# Editing a nanobody against a colicin/pyocin immunity protein

The target, a colicin/pyocin immunity protein from Gammaproteobacteria: MNIQDEFKFLVSELLAVPDEVRETEILERLDYLSPDPEYTDYIYHSDEFVNEDGNFDLERYTIKVFSYKPTEFGGR

The starting nanobody, numbered sequentially along the chain: QVQLVESGGSLVQPGGSLRLSCAASGRTSGIDVMGWFRQAPGKEREFVAAIYWNRKLKNYADSAKGRFTLSRDNTKNTVYLQMNSLKPDDTAVYYCAAKYVYRRGGRRTSEMYWGQGTQVTVSS

Structure prediction before any mutation:
Amino acid sequence: MNIQDEFKFLVSELLAVPDEVRETEILERLDYLSPDPEYTDYIYHSDEFVNEDGNFDLERYTIKVFSYKPTEFGGR
Amino acid sequence: QVQLVESGGSLVQPGGSLRLSCAASGRTSGIDVMGWFRQAPGKEREFVAAIYWNRKLKNYADSAKGRFTLSRDNTKNTVYLQMNSLKPDDTAVYYCAAKYVYRRGGRRTSEMYWGQGTQVTVSS
Repeated sequence: MNIQDEFKFLVSELLAVPDEVRETEILERLDYLSPDPEYTDYIYHSDEFVNEDGNFDLERYTIKVFSYKPTEFGGR
Repeated sequence: QVQLVESGGSLVQPGGSLRLSCAASGRTSGIDVMGWFRQAPGKEREFVAAIYWNRKLKNYADSAKGRFTLSRDNTKNTVYLQMNSLKPDDTAVYYCAAKYVYRRGGRRTSEMYWGQGTQVTVSS
């Protein structure tokens, strides 16, 4: 399973309301995999990747996360 | 802390419909997600559907997609699960859950609370 496939799988599991222990495990792994340090904001605090029917657009979200570029100052 | 009360479970024929309700009371401030799980005899409890509070985001298990619809009434802290095209395999106790997600000391944690369950039986 490549990095992006693992990322998508774990986000899907995160969206299925895991218990606290499993949620912690998922988030620790996602923190390691994600190039975007704020990847959780799109899940918990934004409707940017939520379609009109309420479904999460996992593909578009993953593309966004893995296209992350640090700011010119932060990227150095 | 939070109290969750499910209702609407019943005996129904295959192909029938039911609407489940889950009302939250007590500590309702700060709920991040409410959802439905189910547990059939001899099986592990499994995720059915969830709605993220004060958001558009909804998630359905594959077994529910196209047949089950979540909705909510924020003024009553209540979620509904409309179940259509019911099959014998949908027979289970359906549980409502509420989850709170926190940041504490830079670490994300959560608390999860459960209702008592409501029996859904799909049988001819």

All structures and outcomes here are computed predictions, and none comes from an experiment.

## 1. Tyr52→Arg/Arg55→Asn/Leu57→Tyr

Q: How does the binder take Tyr52→Arg/Arg55→Asn/Leu57→Tyr, all in CDR2?

A: Predicted affinity decreases sharply. In the parent sequence, Tyr52 hydrogen-bonds to the backbone of target Leu15, Arg55 pairs with target Asp47, and Leu57 rests on target Val50 and Phe56. The mutant cannot be placed reliably, so its contacts are unknown.

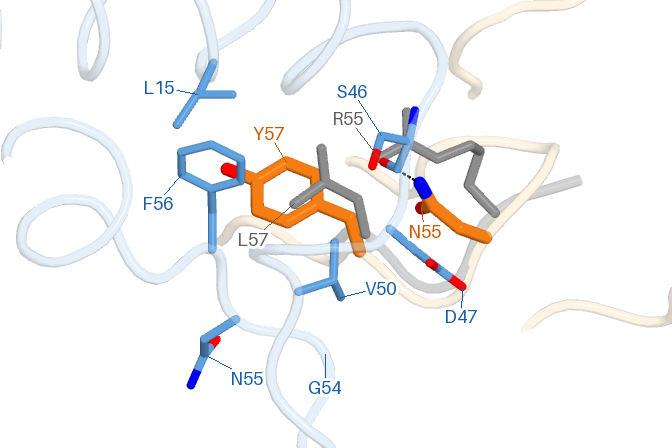
Arg55→Asn and Leu57→Tyr near target Asp47, Val50 and Phe56, with old side chains gray, new ones orange and target residues blue. In every panel, a dashed line is a polar contact in that particular model; a bond that most other predictions lack is treated as absent in the text.

## 2. Tyr52→Pro/Leu57→Val/Thr109→Gly

Q: What follows from Tyr52→Pro/Leu57→Val/Thr109→Gly?

A: This mutant falls far behind in the prediction, again without a trustworthy binding geometry. Thr109 in CDR3 only grazed target Glu20, so the likelier costs are removing the Tyr52 hydroxyl and shortening Leu57.

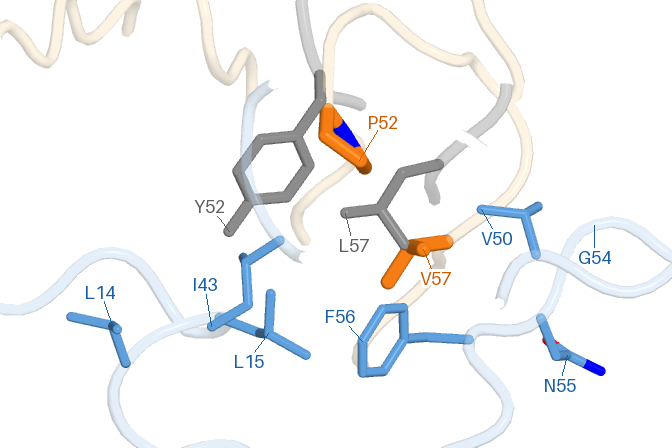
Leu57→Val and Tyr52→Pro beside target Leu15, Val50 and Phe56.

## 3. Lys56→Arg/Val101→Leu

Q: What do Lys56→Arg in CDR2 and Val101→Leu in CDR3 do?

A: Computed binding goes up, and this becomes the parent sequence. Lys56 merely lay against target Asp47. Arginine, with its broader charged tip, forms a salt bridge there and hydrogen-bonds to the target backbone at Asp47, Val50 and Asn51. Val101 hardly reached the target, whereas the longer leucine meets its Tyr44. Either edit could explain the gain, which comes despite Tyr52 losing its hydrogen bond.

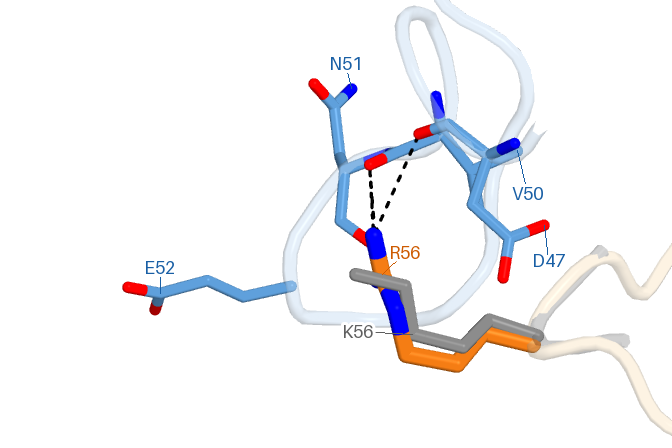
Lys56→Arg with target Asp47, Val50 and Asn51.

## 4. Arg55→Thr/Thr109→Arg

Q: Where does Arg55→Thr/Thr109→Arg leave the design?

A: It comes out far ahead in the prediction, and both edits are kept. Arg55 gives up its backbone hydrogen bonds and salt bridge to target Asp47, while threonine nestles against target Tyr44, His45 and Ser46. Arg109 only brushes target Thr24. Binder Val33 now meets target Tyr44 and Tyr52 regains its bond, suggesting that the whole interface seats better.

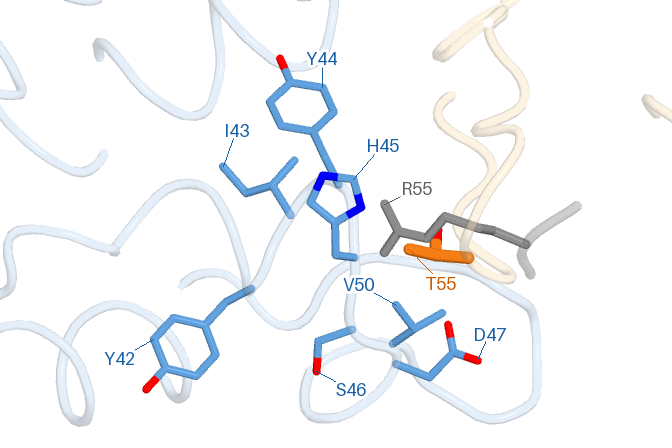
Arg55→Thr along target Tyr44, His45, Ser46 and Asp47.

## 5. Tyr52→Lys/Arg108→Thr

Q: How does Tyr52→Lys/Arg108→Thr compare?

A: Computed binding drops steeply. Lys52 preserves the tyrosine's contacts with target Leu15 and Tyr44, though binder Asn59 loses its bond to that leucine. In CDR3, Arg108 reached target Leu27, Asp31, Pro37 and Thr40, but threonine retains only Leu27, perhaps leaving this patch underfilled.

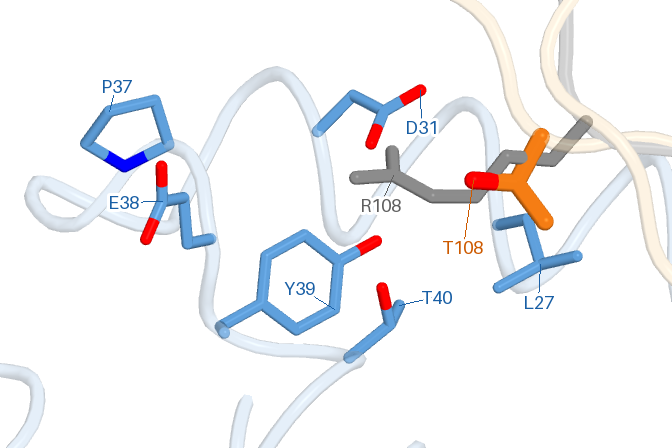
Arg108→Thr near target Leu27, Asp31, Pro37 and Thr40.

## 6. Thr55→Ile/Leu101→Val

Q: What about Thr55→Ile/Leu101→Val?

A: The mutant lands far behind in the prediction. Ile55 only skims the stretch where threonine sat snugly, and Val101 falls short of target Tyr44. Binder Val33 and Tyr52 also leave that ring, so uncovering it is a plausible cause.

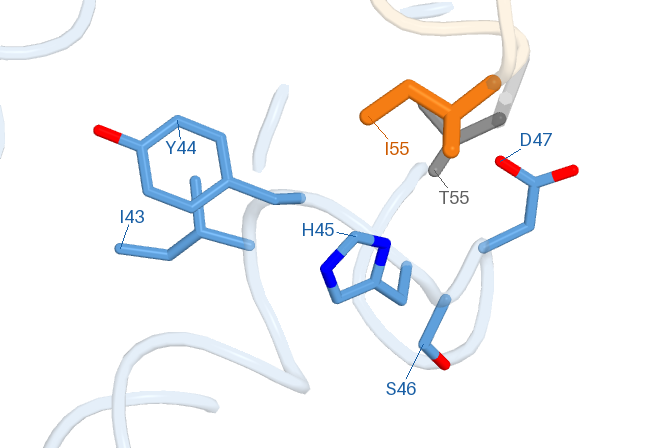
Thr55→Ile beside target Tyr44, His45 and Ser46.

## 7. Asn54→Phe/Thr55→Leu

Q: What happens in CDR2 with Asn54→Phe/Thr55→Leu?

A: Predicted affinity decreases. Asn54 lightly touched the target, and phenylalanine finds no lasting partner. Leu55 keeps threonine's contacts and adds target Asp47, but binder Tyr52 loses its hydrogen bond and Val33 leaves target Tyr44. The extra bulk may displace the loop.

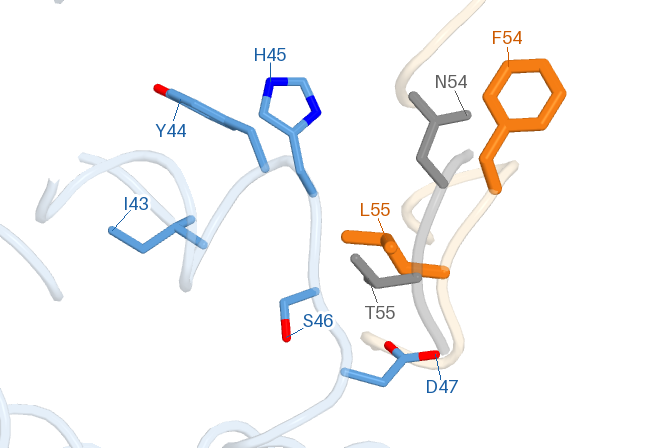
Thr55→Leu and Asn54→Phe along target Tyr44 to Asp47.

## 8. Leu57→Asn/Ser110→Thr/Glu111→Asn

Q: How does Leu57→Asn/Ser110→Thr/Glu111→Asn fare?

A: Computed binding goes down a long way, and the contacts do not show why. Asn57 still meets target Phe56 and adds Val50, Thr110 keeps the hydrogen bond to target Glu23, and position 111 stays peripheral. Putting a polar amide against a greasy patch is one possible cost.

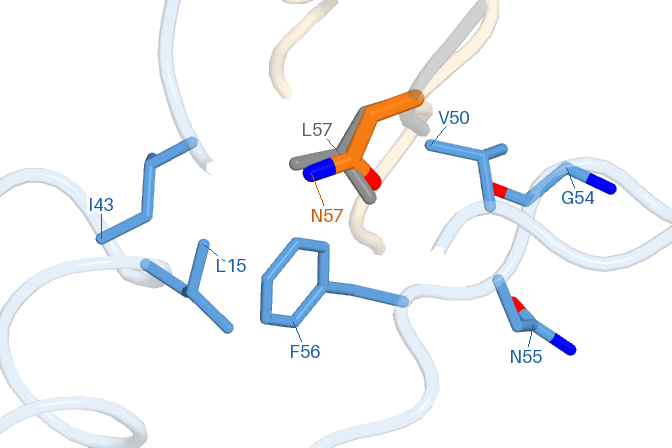
Leu57→Asn facing target Val50 and Phe56.

## 9. Leu101→Ile/Ser110→Glu

Q: What does CDR3 make of Leu101→Ile/Ser110→Glu?

A: There is a large decrease in predicted affinity. Ile101 still touches target Tyr44. Ser110, however, hydrogen-bonded to target Glu23, and glutamate instead brings a negative charge close to that residue and to Glu20. Repulsion probably contributes.

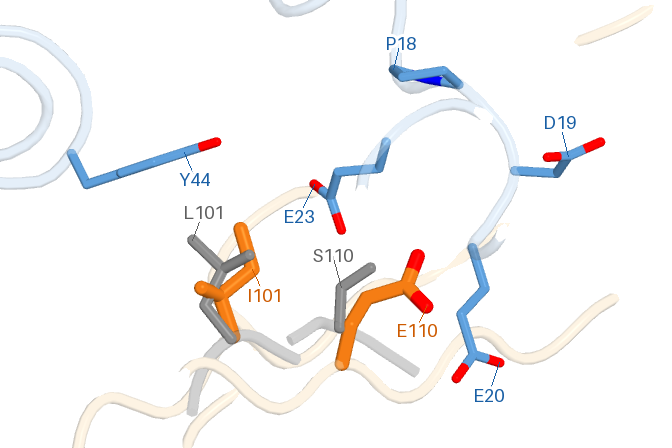
Ser110→Glu and Leu101→Ile with target Glu20, Glu23 and Tyr44.

## 10. Tyr52→Arg/Lys58→Leu

Q: What is the effect of Tyr52→Arg/Lys58→Leu?

A: The prediction puts it far behind the parent sequence. Leu58 keeps the bond to target Gly54, which runs between backbones and needs no particular side chain. Arg52 loses the bond to target Leu15, and binder Val33 and Thr55 slip off target Tyr44, making position 52 the stronger suspect.

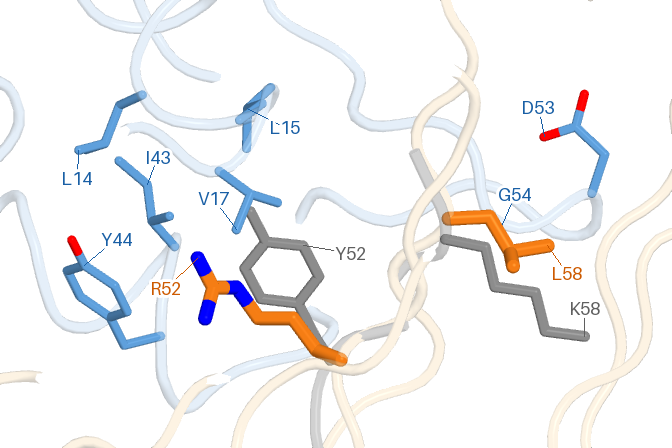
Tyr52→Arg and Lys58→Leu near target Leu15, Tyr44 and Gly54.

## 11. Asn54→Val/Arg56→Leu/Arg108→Ile

Q: How does Asn54→Val/Arg56→Leu/Arg108→Ile turn out?

A: Computed binding falls heavily. Position 54 remains marginal, and Ile108 exchanges polar bonds for packing on target Leu27, Thr40 and Tyr44. Leucine at 56 cannot supply arginine's salt bridge to target Asp47 or its side-chain hydrogen bonds, which seems the most serious loss.

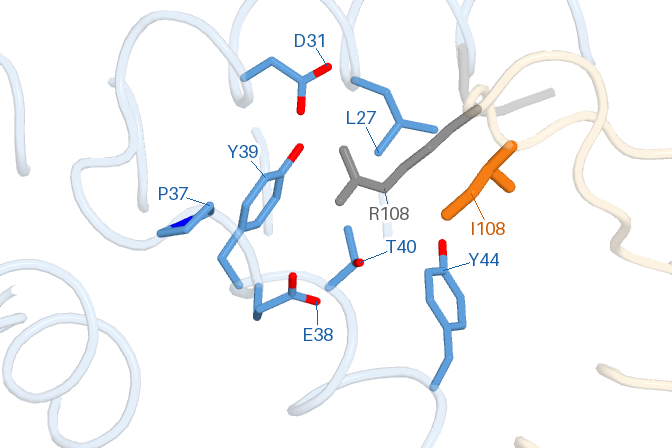
Arg108→Ile among target Leu27, Thr40 and Tyr44.

## 12. Arg107→Lys/Arg108→Leu/Glu111→Ser

Q: And Arg107→Lys/Arg108→Leu/Glu111→Ser, all in CDR3?

A: Predicted affinity increases, giving a new parent sequence. Leu108 forgoes arginine's polar bonds and lies across target Leu27, Thr40 and Tyr44, a surface suited to a nonpolar side chain. Lys107 lets go of target Glu28, but binder Arg109 takes over that salt bridge, and Ser110 adds a backbone bond to target Glu23. Ser111 removes a negative charge near target Glu20, which may also help. The credit cannot be divided.

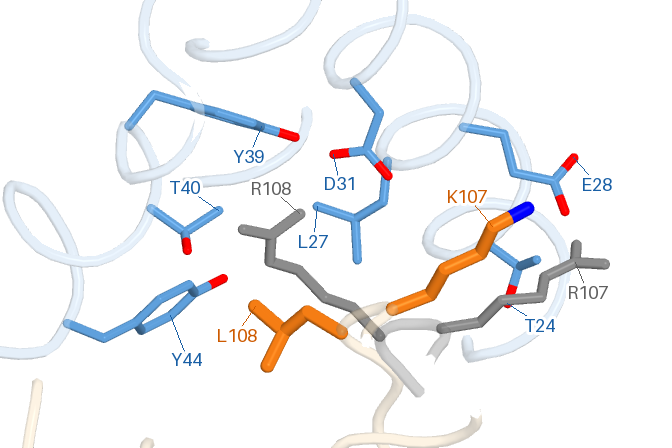
Arg108→Leu and Arg107→Lys with target Leu27, Glu28, Thr40 and Tyr44.

## 13. Thr55→Tyr/Ser111→Lys

Q: What comes of Thr55→Tyr/Ser111→Lys?

A: It comes out far behind in the prediction. Lys111, like serine, scarcely meets target Glu20. Tyr55 adds a hydrogen bond to the backbone of target His45, but binder Tyr52 loses its own bond and Arg56 loses part of its hold on target Asp47. The large ring may gain contacts at its neighbors' expense.

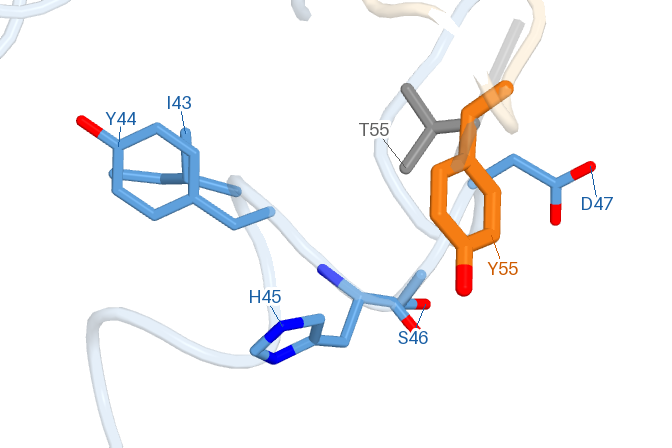
Thr55→Tyr against target Tyr44 to Asp47.

## 14. Leu57→His/Arg109→Gln

Q: Which way does Leu57→His/Arg109→Gln move the design?

A: Predicted affinity decreases greatly. His57 spreads beyond target Phe56 to Ile43 and Val50, yet neighboring Arg56 loses its salt bridge to target Asp47. Neutral Gln109 also gives up the pairing with target Glu28. Either broken charge pair could be responsible.

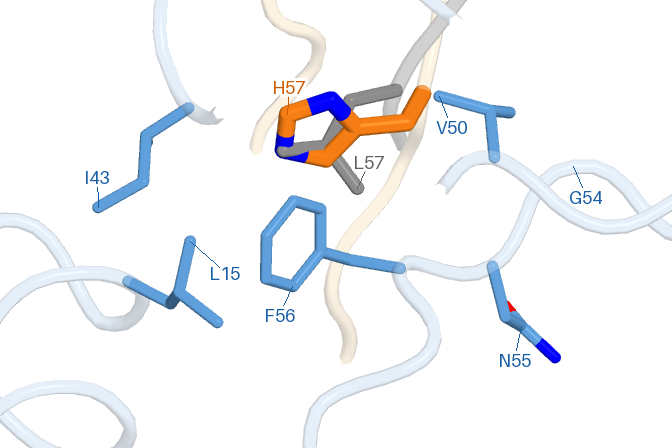
Leu57→His near target Ile43, Val50 and Phe56.

## 15. Ala50→Ser/Ser110→Asn

Q: What do Ala50→Ser in CDR2 and Ser110→Asn in CDR3 bring?

A: Computed binding goes down markedly. Position 50 barely reaches the target either way. Asn110 presses on target Glu20 and Glu23 without serine's hydrogen bonds, and binder Leu108 parts from target Tyr44. This spot may have room for little more than serine.

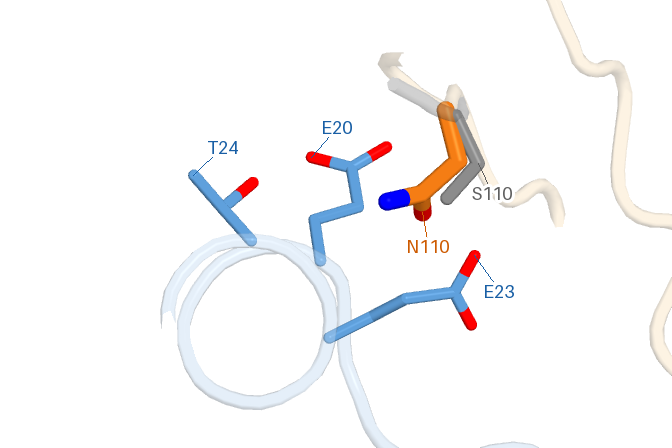
Ser110→Asn beside target Glu20 and Glu23.

## 16. Leu101→Ile/Leu108→Arg

Q: How does Leu101→Ile/Leu108→Arg measure up?

A: The mutant is behind in the prediction. Ile101 keeps its contact with target Tyr44. Arg108 bonds to target Thr40 and Asp41 but abandons Leu27 and Tyr44, while binder Arg109 loses its salt bridge. Leucine at 108 may position the loop better, though the isoleucine could share the blame.

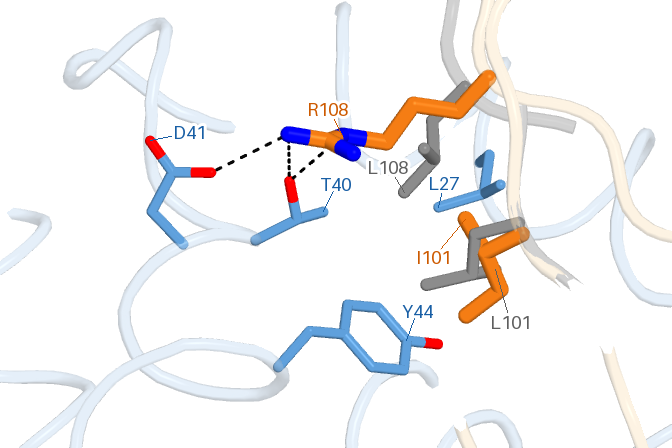
Leu108→Arg and Leu101→Ile with target Leu27, Thr40, Asp41 and Tyr44.

## What this target wants

The best design overall is mutant 12, far ahead of the start in the prediction and with a confidently modelled interface. It carries Arg55→Thr/Lys56→Arg/Val101→Leu/Arg107→Lys/Arg108→Leu/Thr109→Arg/Glu111→Ser.

Its sequence: QVQLVESGGSLVQPGGSLRLSCAASGRTSGIDVMGWFRQAPGKEREFVAAIYWNTRLKNYADSAKGRFTLSRDNTKNTVYLQMNSLKPDDTAVYYCAAKYLYRRGGKLRSSMYWGQGTQVTVSS

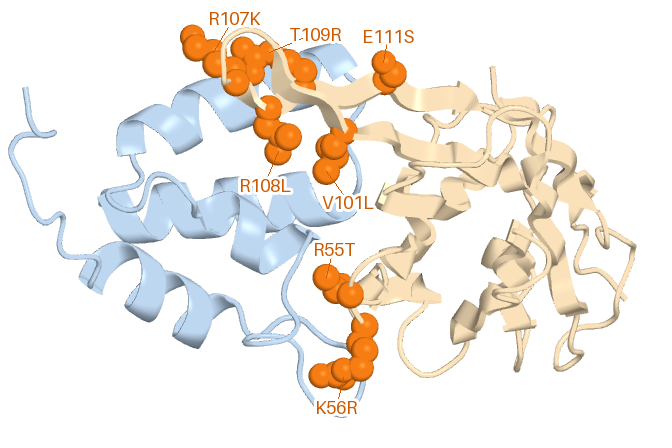
The final complex, with the target pale blue, the binder pale orange and side chains that differ from the start as orange spheres.

Because every mutant combines edits, preferences at single positions are inferences. The predictions favor surrounding target Tyr44 with binder Val33, Tyr52, a compact Thr55 and leucines at 101 and 108. They favor nonpolar cover elsewhere too, with Leu57 on target Phe56 and the unedited Phe37, Phe47 and Met112 around target Ala16 and Val17.

For the target's acidic residues, they favor positive charges or hydrogen-bond donors: Arg56 at Asp47, Arg109 at Glu28, and Lys99 and a small Ser110 at Glu23. Binder Tyr52 and Asn59 hold the backbone of target Leu15, while the backbone at 58 pairs with target Gly54.

The predictions argue against replacing Tyr52 or Leu57, enlarging Thr55 or Ser110, removing the charge at 56 or 109, and placing an acid beside target Glu20 and Glu23. They favor a new contact mainly when the neighboring ones survive it.